# Mutating a minibinder against a polyketide cyclase

Target, a polyketide cyclase from Pseudomonadota (possibly a single domain of it): MNIVEKQVVVAAAPETIFRIYQDVDNWKGWDPDTKSSSLKEGLTLGSKGSLTPTKGNTVPMEVTAIQLNRNFTVTSKTFLFRMDFDHELEAVEGGTRVVHRVTFAGLLKPLLIRMLAPLVDKGLPITLQRLKAQAEGAQAANI

Starting design, an 87-residue minibinder: SAKLREYQRLLAGAQTLLPQTEALIKKIKAAIAEQGPTDKLNEMLEWAQTEAKFLQSMIPWLKRKIPLTKAKIANGENPAAPDPDDN

The two are predicted to dock like this:
């Protein structure tokens, strides 16, 4: 299995949630798996930077897809492996459906899956619940 | 078991790739020293160093998983059962 995907419904507009994503340096505030994160040109197509997970080594990252208020993808890529981190927002009754998806690829895919996929499977629901809490708090404060 | 053979293949692969990645790092550093840094050479160095660190973390993880998996097989347990300390 090369894909891990989880979702949650958030009682906030897609724009409120996307502003949280745009604050890249503060991803650690809602994502317990991130120790630090930076993108040199912010959350824009082709922007490059790095991600340091709370457990593991710093990896490069690049914004490889983005549609404002709808979705974006960050890719961590080297010669031997690739991980895509997809984030999708869909307006629904009562708020926004938020999907986070991690895809593993490259020569080291079997190793990434064995070592990392269980951690991602446990972590994505926690990350989504914390994002939900932050977005709903921001929505309620938006006067 | 299929799980044990998979861990053994992954360990052998990682042990083969690590010295190759270390050699690549040396070549990239030599190129930087000879012609100065460029964005491309710096990116290649970052990628190769990231791979080396990942392989260096994987090898002891796999070396720990193999005897744990052998013990599960010897005890008639599921070889795929989670281990307590999977960090």
């Amino acid at each position: 299995m090369n894909i891990v995907e989880k979702q949650v419904v958030v009682a906030a507009a897609p724009e409120t949630i996307f502003r949280i994503y745009q604050d890249v340096d503060n991803w650690k505030g809602w994502d317990p798996d991130t120790k630090s994160s930076s993108l040199k040109e912010g959350l824009t197509l082709g922007s490059k930077g790095s991600l340091t997970p709370t457990k593991g080594n710093t990896v490069p990252m690049e914004v490889t897809a983005i549609q404002l208020n709808r979705n974006f993808t960050v890719t961590s890529k080297t010669f031997l492996f690739r991980m895509d981190f997809d984030h999708e927002l869909e307006a629904v009754e009562g708020g926004t459906r938020v999907v986070h998806r991690v895809t593993f690829a490259g020569l080291l895919k079997p190793l990434l899956i064995r070592m990392l996929a269980p951690l991602v499977d446990k972590g994505l629901p926690i990350t989504l619940q914390r994002l939900k809490a932050q977005a709903e708090g921001a929505q309620a404060a938006n006067i | 078991s299929a799980k044990l053979r998979e861990y053994q293949r992954l360990l052998a692969g990682a042990q083969t790739l690590l010295p190759q990645t270390e050699a690549l790092i040396k070549k990239i550093k030599a190129a930087i020293a000879e012609q100065g840094p460029t964005d491309k050479l710096n990116e290649m160095l970052e990628w190769a160093q990231t791979e080396a660190k990942f392989l260096q973390s994987m090898i002891p993880w796999l070396k720990r998983k193999i005897p744990l998996t052998k013990a599960k097989i010897a005890n008639g347990e599921n070889p795929a059962a989670p281990d307590p300390d999977d960090n």

The site on the target includes a loop carrying Thr78, Phe79 and Leu80, flanked by Lys77 and Phe81, with Asn57, Val59 and Pro60 nearby. A largely hydrophobic stretch runs from Leu107 and Leu108 into a helix bearing Pro110, Leu111, Leu112, Arg114 and Met115. The binder meets this surface with its first two helices.

All structures and outcomes here are computed, and none is measured experimentally. Each design is made from and compared with the current lead, initially the starting design.

## W47V + W61Y

Two tryptophans in binder helix 2 change together. Trp47 lies against target Lys77, Thr78 and Phe79 and hydrogen-bonds to the Lys77 backbone, while Trp61 touches target Arg114 and Met115. The modelled interface deteriorates sharply, and the binder can no longer be placed reliably. Valine may be too small to cover the loop, but the effects of the two mutations cannot be separated.

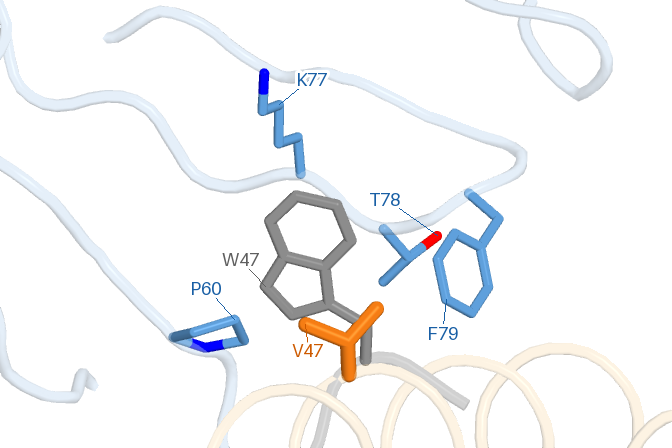
W47V, with the old side chain in gray, the new one in orange, and target Pro60, Lys77, Thr78 and Phe79 in blue. In every panel, a dashed line is a polar contact in that particular model; the description keeps to bonds found in a majority of the models.

## W47D

Binder Trp47, which covers target residues 77 to 79, now changes alone, to aspartate. Predicted binding is far weaker, with no dependable bound arrangement. A small, charged side chain probably cannot replace the broad surface of an aromatic ring.

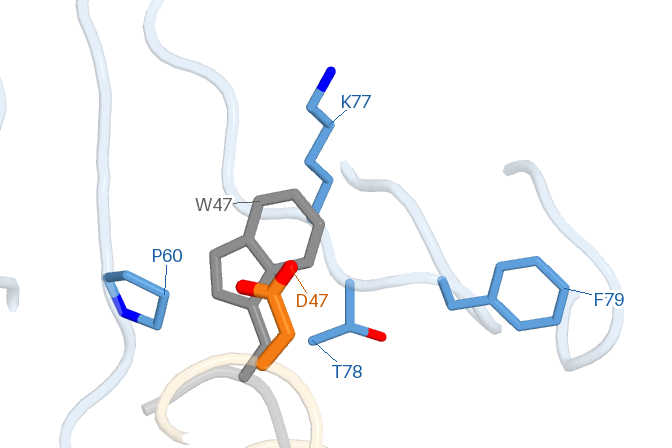
W47D beside target Pro60, Lys77, Thr78 and Phe79.

## N87D

The binder's last residue, Asn87, only grazes target Lys55 and Leu119. Making it aspartate leaves predicted affinity about the same. Asp87 has no persistent partner, although binder Leu10 picks up target Arg114. The loop end seems to contribute little in either form.

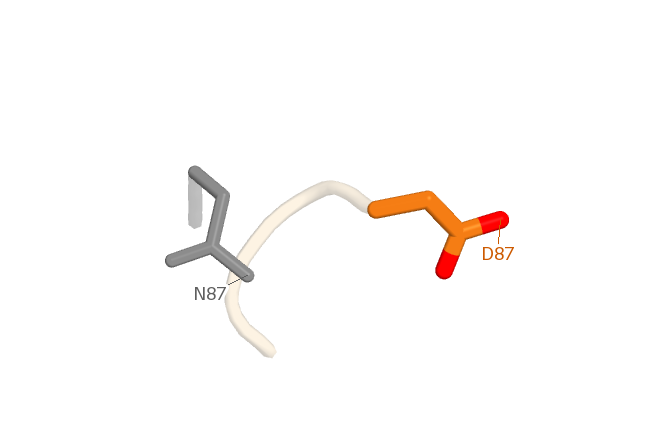
N87D, with the old binder laid onto the new pose and no target residue close enough to draw.

## E51H

Glu51, in binder helix 2, nestles against the target loop and hydrogen-bonds to Thr78 and the backbone of Phe79 and Leu80. With histidine here, predicted affinity is much lower and no reliable complex emerges. A carboxylate can accept hydrogen bonds from neighbouring backbone NH groups, a pattern that an imidazole ring probably cannot reproduce.

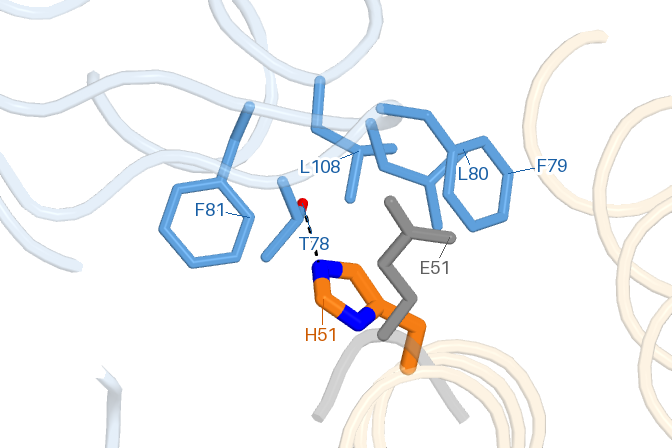
E51H among target Thr78, Phe79, Leu80, Phe81 and Leu108.

## E51F

Phenylalanine replaces binder Glu51, the hydrogen-bonding partner of target residues 78 to 80. The modelled interface deteriorates severely, leaving the binder's position uncertain. Despite its hydrophobic side chains, the loop presents polar groups here, which a phenyl ring would likely bury unsatisfied.

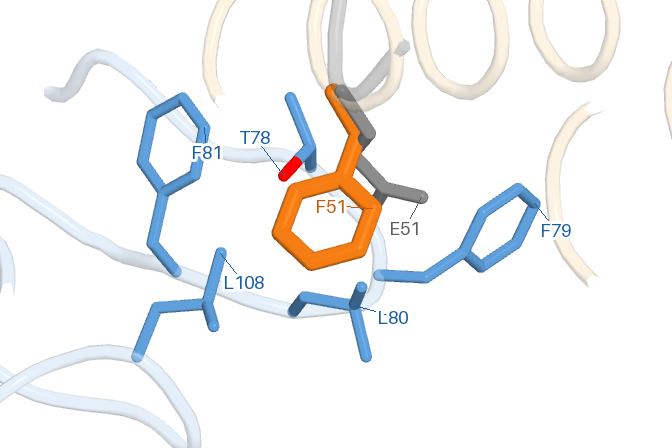
E51F laid onto the earlier design's pose, near target Thr78, Phe79, Leu80, Phe81 and Leu108.

## K3R + K53I

Binder Lys3, in helix 1, rests against target Arg114 despite their like charges. Lys53, in helix 2, touches target Asn57 and hydrogen-bonds to it through its own backbone. With arginine and isoleucine in their places, predicted binding is far stronger, and this design becomes the current lead.

Arg3 stays against Arg114, and Ile53 touches Asn57 without the hydrogen bond. Binder Ser57 also loses its bond to target Asn57, while binder Leu17 gains target Leu107. These contacts do not readily explain so large a gain, and neither mutation can be credited alone.

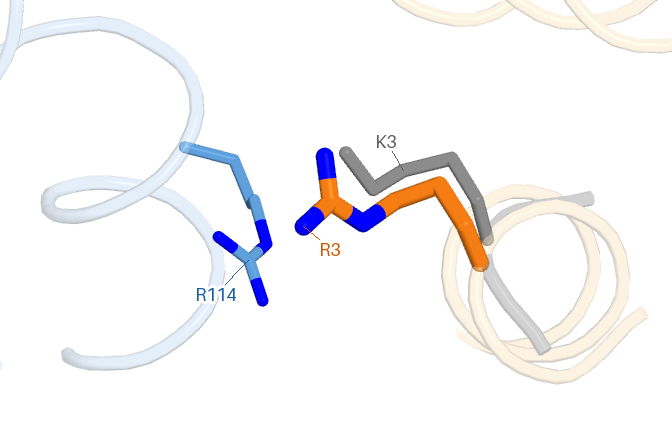
K3R next to target Arg114.

## L17P

Leu17, in binder helix 1, touches target Leu107 and is changed to proline. The modelled interface holds about level, so the current lead stays. Pro17 meets target Leu80 instead, binder Leu10 gains Arg114, and binder Phe54 loses Leu112. Proline usually strains a helix, but no net cost shows here.

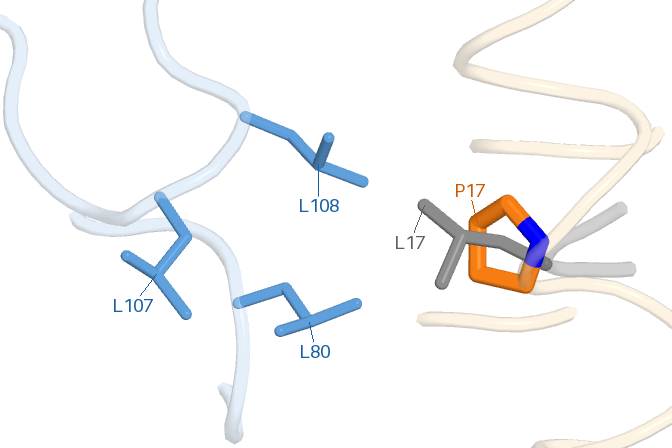
L17P with target Leu80, Leu107 and Leu108.

## E6Q + F54H

Binder Glu6 forms a salt bridge with target Arg114, and binder Phe54 sits against target Phe81 and Leu112. Changing them to glutamine and histidine makes predicted binding much weaker, and the model settles on no trustworthy placement. The lost charge pair, a polar ring in a hydrophobic patch, or both could be responsible.

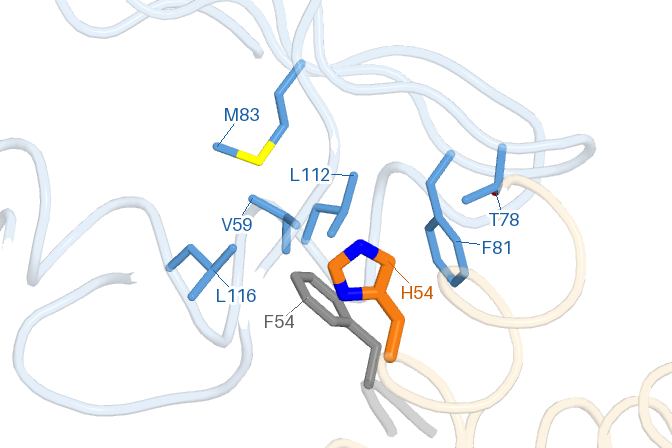
F54H amid target Val59, Thr78, Phe81, Met83, Leu112 and Leu116.

## M58V

Valine replaces Met58 in binder helix 2, where it contacts target Leu111 and Met115. Predicted affinity is higher, and the mutation is carried forward. Val58 keeps both partners, while binder Leu17 and Leu55 lose target Leu107 and Leu108, respectively. A compact, less flexible side chain may fit the target helix more easily, though the contacts alone do not explain the gain.

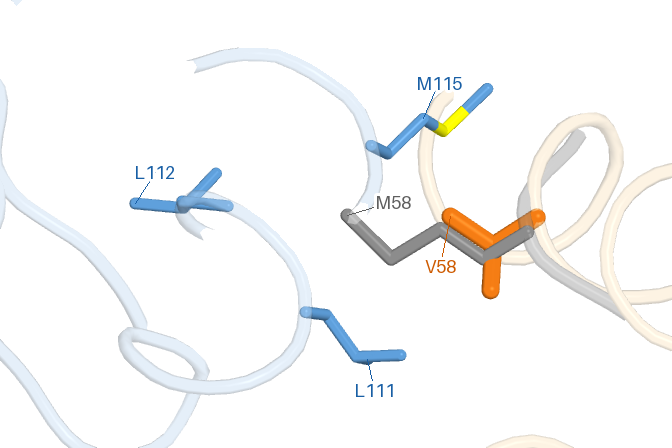
M58V facing target Leu111, Leu112 and Met115.

## E51D

Binder Glu51, bonded to target Thr78 and the backbone of Phe79 and Leu80, is shortened by one methylene. The modelled interface improves, making this design the current lead.

Asp51 preserves those hydrogen bonds. Binder Ala48 now reaches target Phe79, Leu55 reaches Leu80 and Leu17 regains Leu107, although Phe54 loses Leu111. The shorter carboxylate plausibly draws helix 2 closer to the loop while supplying the acceptors that histidine and phenylalanine could not match.

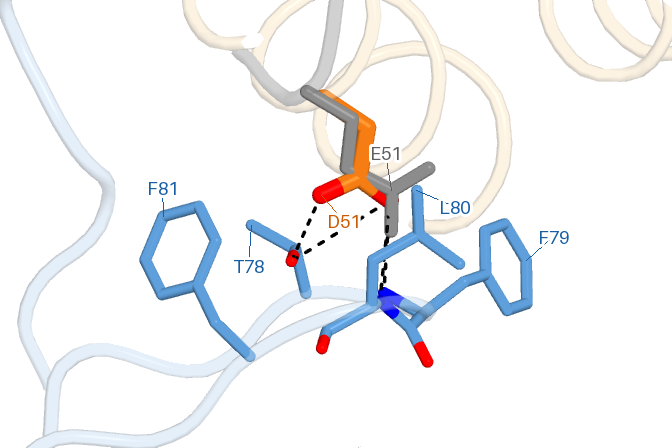
E51D against target Thr78, Phe79, Leu80 and Phe81.

## W47Y

Tyrosine takes the place of binder Trp47, which covers target residues 77 to 79 and bonds to the Lys77 backbone. Predicted binding is essentially unchanged, and Trp47 is retained. Tyr47 lacks the hydrogen bond but covers the same residues plus Pro60, and binder Phe54 regains target Leu111. Set beside W47D, this suggests that aromatic coverage matters more than the indole hydrogen bond.

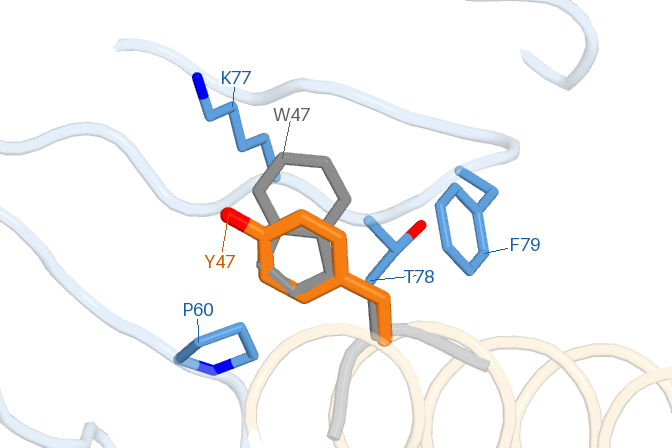
W47Y alongside target Pro60, Lys77, Thr78 and Phe79.

## F54L

In the current lead, binder Phe54 contacts target Phe81, Leu108, Leu112 and Met115. Leucine here gives similar predicted affinity and is not adopted. Of those partners, Leu54 keeps only Phe81, so a hydrophobic side chain reaching that ring may be enough.

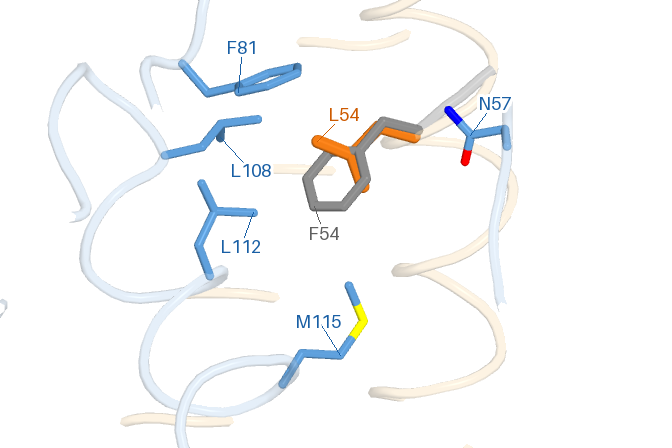
F54L with target Asn57, Phe81, Leu108, Leu112 and Met115.

## E6W

Binder Glu6, the salt-bridge partner of target Arg114, becomes tryptophan. Predicted binding is weaker. Trp6 lies against target Pro110 and Arg114, but the added surface apparently does not repay the lost charge pair. The acid may also help offset the positive charge of binder Arg3 close by.

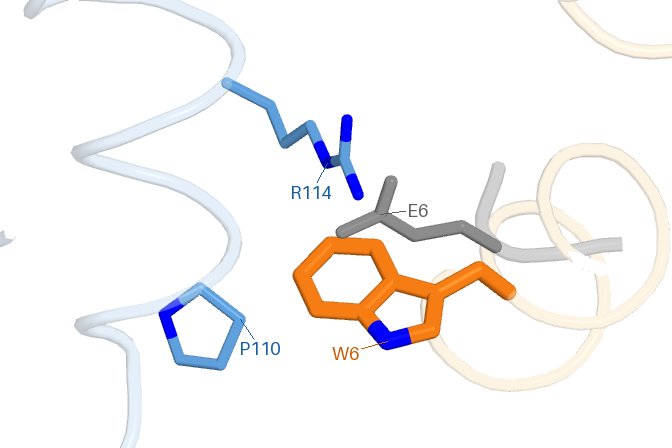
E6W near target Pro110 and Arg114.

## W47F + I53K

Binder Trp47, over target residues 77 to 79, becomes phenylalanine, and Ile53, beside target Asn57, returns to lysine. The modelled interface is about as good as before, and neither mutation is kept.

Phe47 covers the same stretch plus Pro60, without the bond to Lys77. Lys53 restores the backbone hydrogen bond to Asn57, and binder Leu55 loses target Leu80. An aromatic ring again seems sufficient at 47, and isoleucine may be dispensable at 53, though the two effects could cancel.

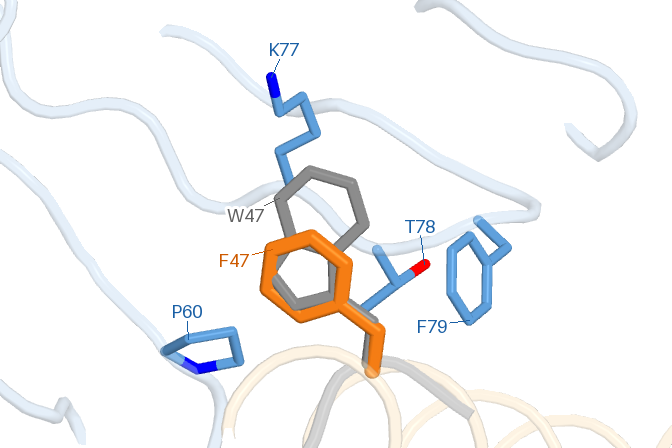
W47F by target Pro60, Lys77, Thr78 and Phe79.

## W61E + N87E

Glutamates replace binder Trp61, which touches target Arg114 and Met115, and Asn87, which skims target Lys55 and Leu119. Predicted affinity hardly moves, and the current lead stands.

Glu61 keeps only Met115, while Glu87 makes a backbone hydrogen bond to target Lys55 and a salt bridge with Lys122. Hydrophobic contacts also shift: target Met115, for example, trades binder Val58 for Leu62. Either Trp61 contributes little, or gains elsewhere compensate for it.

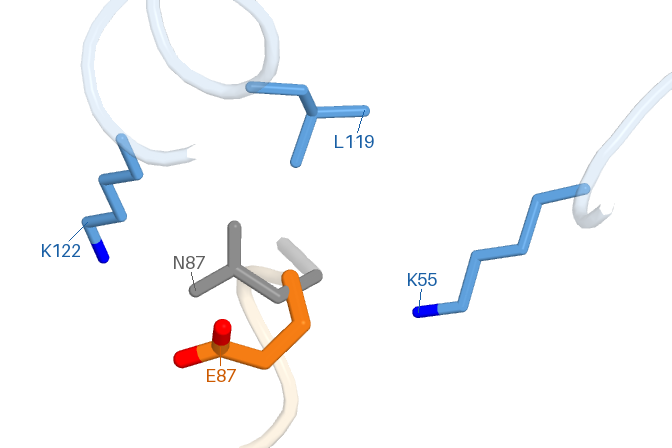
N87E with target Lys55, Leu119 and Lys122.

## R3W + Y7R

Arg3 and Tyr7 of binder helix 1 both lean on target Arg114. When they become tryptophan and arginine, the modelled interface deteriorates. Trp3 still touches Arg114, but Arg7 finds no lasting contact. Binder Glu6 no longer packs against Arg114, nor Leu55 against Leu80. Repulsion between Arg7 and Arg114 is plausible, although Trp3 may share the blame.

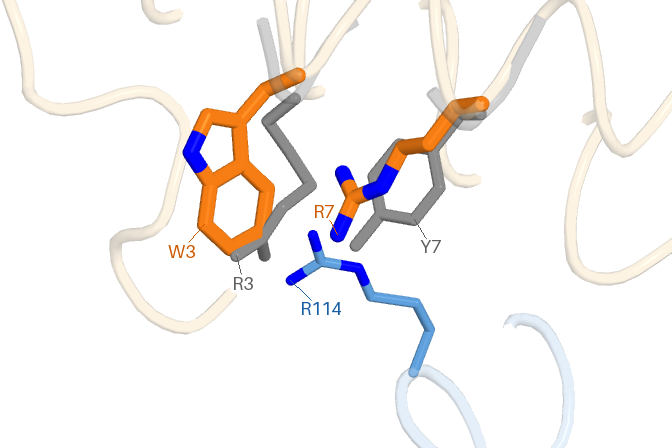
R3W + Y7R around target Arg114.

## L10Q

Leu10, in binder helix 1, contacts target Pro110 and Leu111. Substituting glutamine makes little difference to predicted binding, so leucine stays. Gln10 keeps only Leu111, suggesting a position exposed enough to accept a polar group.

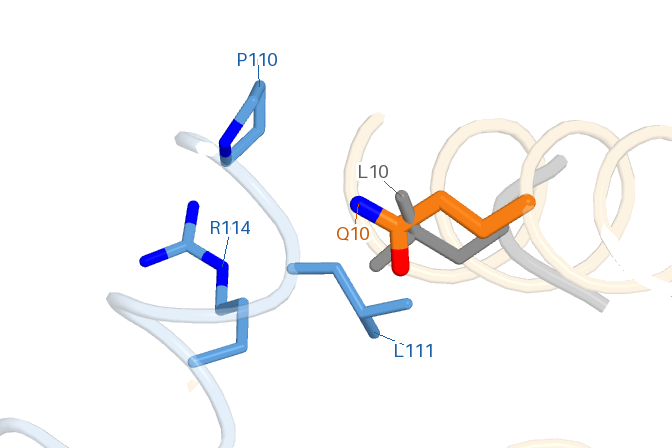
L10Q opposite target Pro110, Leu111 and Arg114.

## N87W

Binder Asn87, in glancing contact with target Lys55 and Leu119, becomes tryptophan. Predicted affinity is comparable, and the mutation is not carried forward. Trp87 spreads over target Lys55, Gly56, Met115, Leu116 and Leu119. The cost of ordering a flexible chain end may cancel the benefit of that surface.

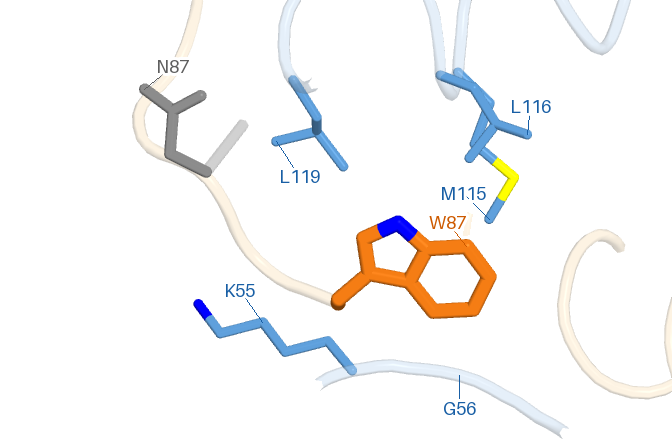
N87W, with the old binder laid onto the new pose, near target Lys55, Gly56, Met115, Leu116 and Leu119.

## Y7R + L17V

Binder Tyr7, against target Arg114, becomes arginine, and Leu17, against target Leu107, becomes valine. The result is lower predicted affinity. Arg7 again has no stable partner, and Val17 only brushes target Leu80. The packing of binder Glu6 with Arg114 and Leu55 with Leu80 is lost again, while Phe54 gains Leu111. The repeated pattern points toward Y7R, but no design tests it alone.

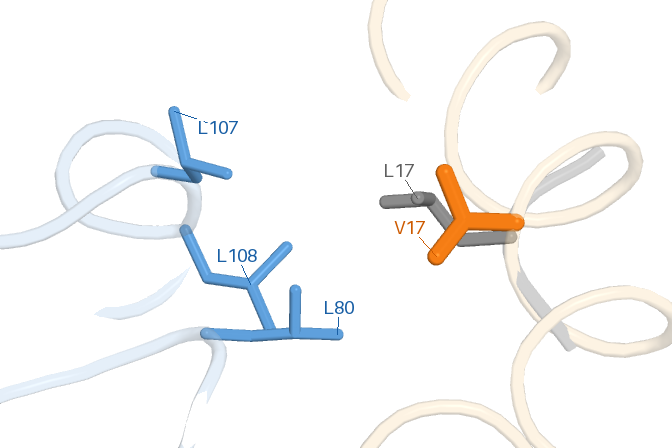
L17V beside target Leu80, Leu107 and Leu108.

## The final design and what the target wants

The best design carries K3R + E51D + K53I + M58V: SARLREYQRLLAGAQTLLPQTEALIKKIKAAIAEQGPTDKLNEMLEWAQTDAIFLQSVIPWLKRKIPLTKAKIANGENPAAPDPDDN

Its interface is modelled with confidence, and its predicted binding is far stronger than that of the starting design.

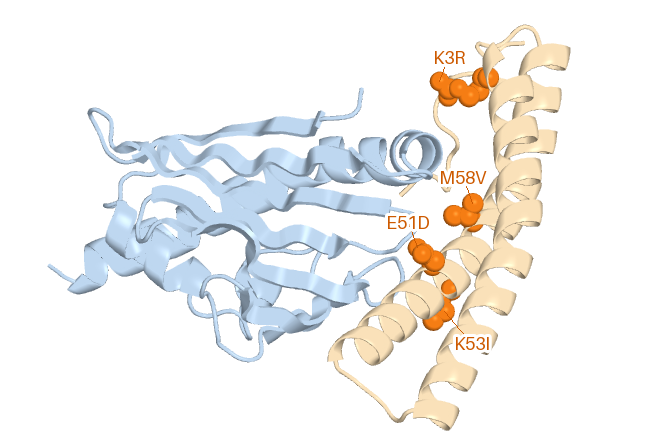
The final complex, with the target in pale blue, the binder in pale orange, and side chains that differ from the start as orange spheres.

At the target's Thr78 to Leu80 loop, the predictions favor a carboxylate at binder position 51, with aspartate ahead of glutamate, and an aromatic ring at 47, where tryptophan, tyrosine and probably phenylalanine all serve. Along the neighbouring hydrophobic surface, they favor phenylalanine or leucine at binder position 54 and valine over methionine at 58. Around target Arg114, they favor keeping binder Glu6 and probably Tyr7. Binder Arg3 and Ile53 are favored as a pair, with their separate contributions unresolved.

Binder positions 10, 17 and 87 tolerate the single mutations tried, and extra contact at the chain end brings no predicted gain. The clearest things to avoid are histidine or phenylalanine at 51 and aspartate at 47, followed by tryptophan at 6. Valine at 47, histidine at 54, glutamine at 6 and arginine at 7 are also suspect, though the evidence against them comes only from paired mutations.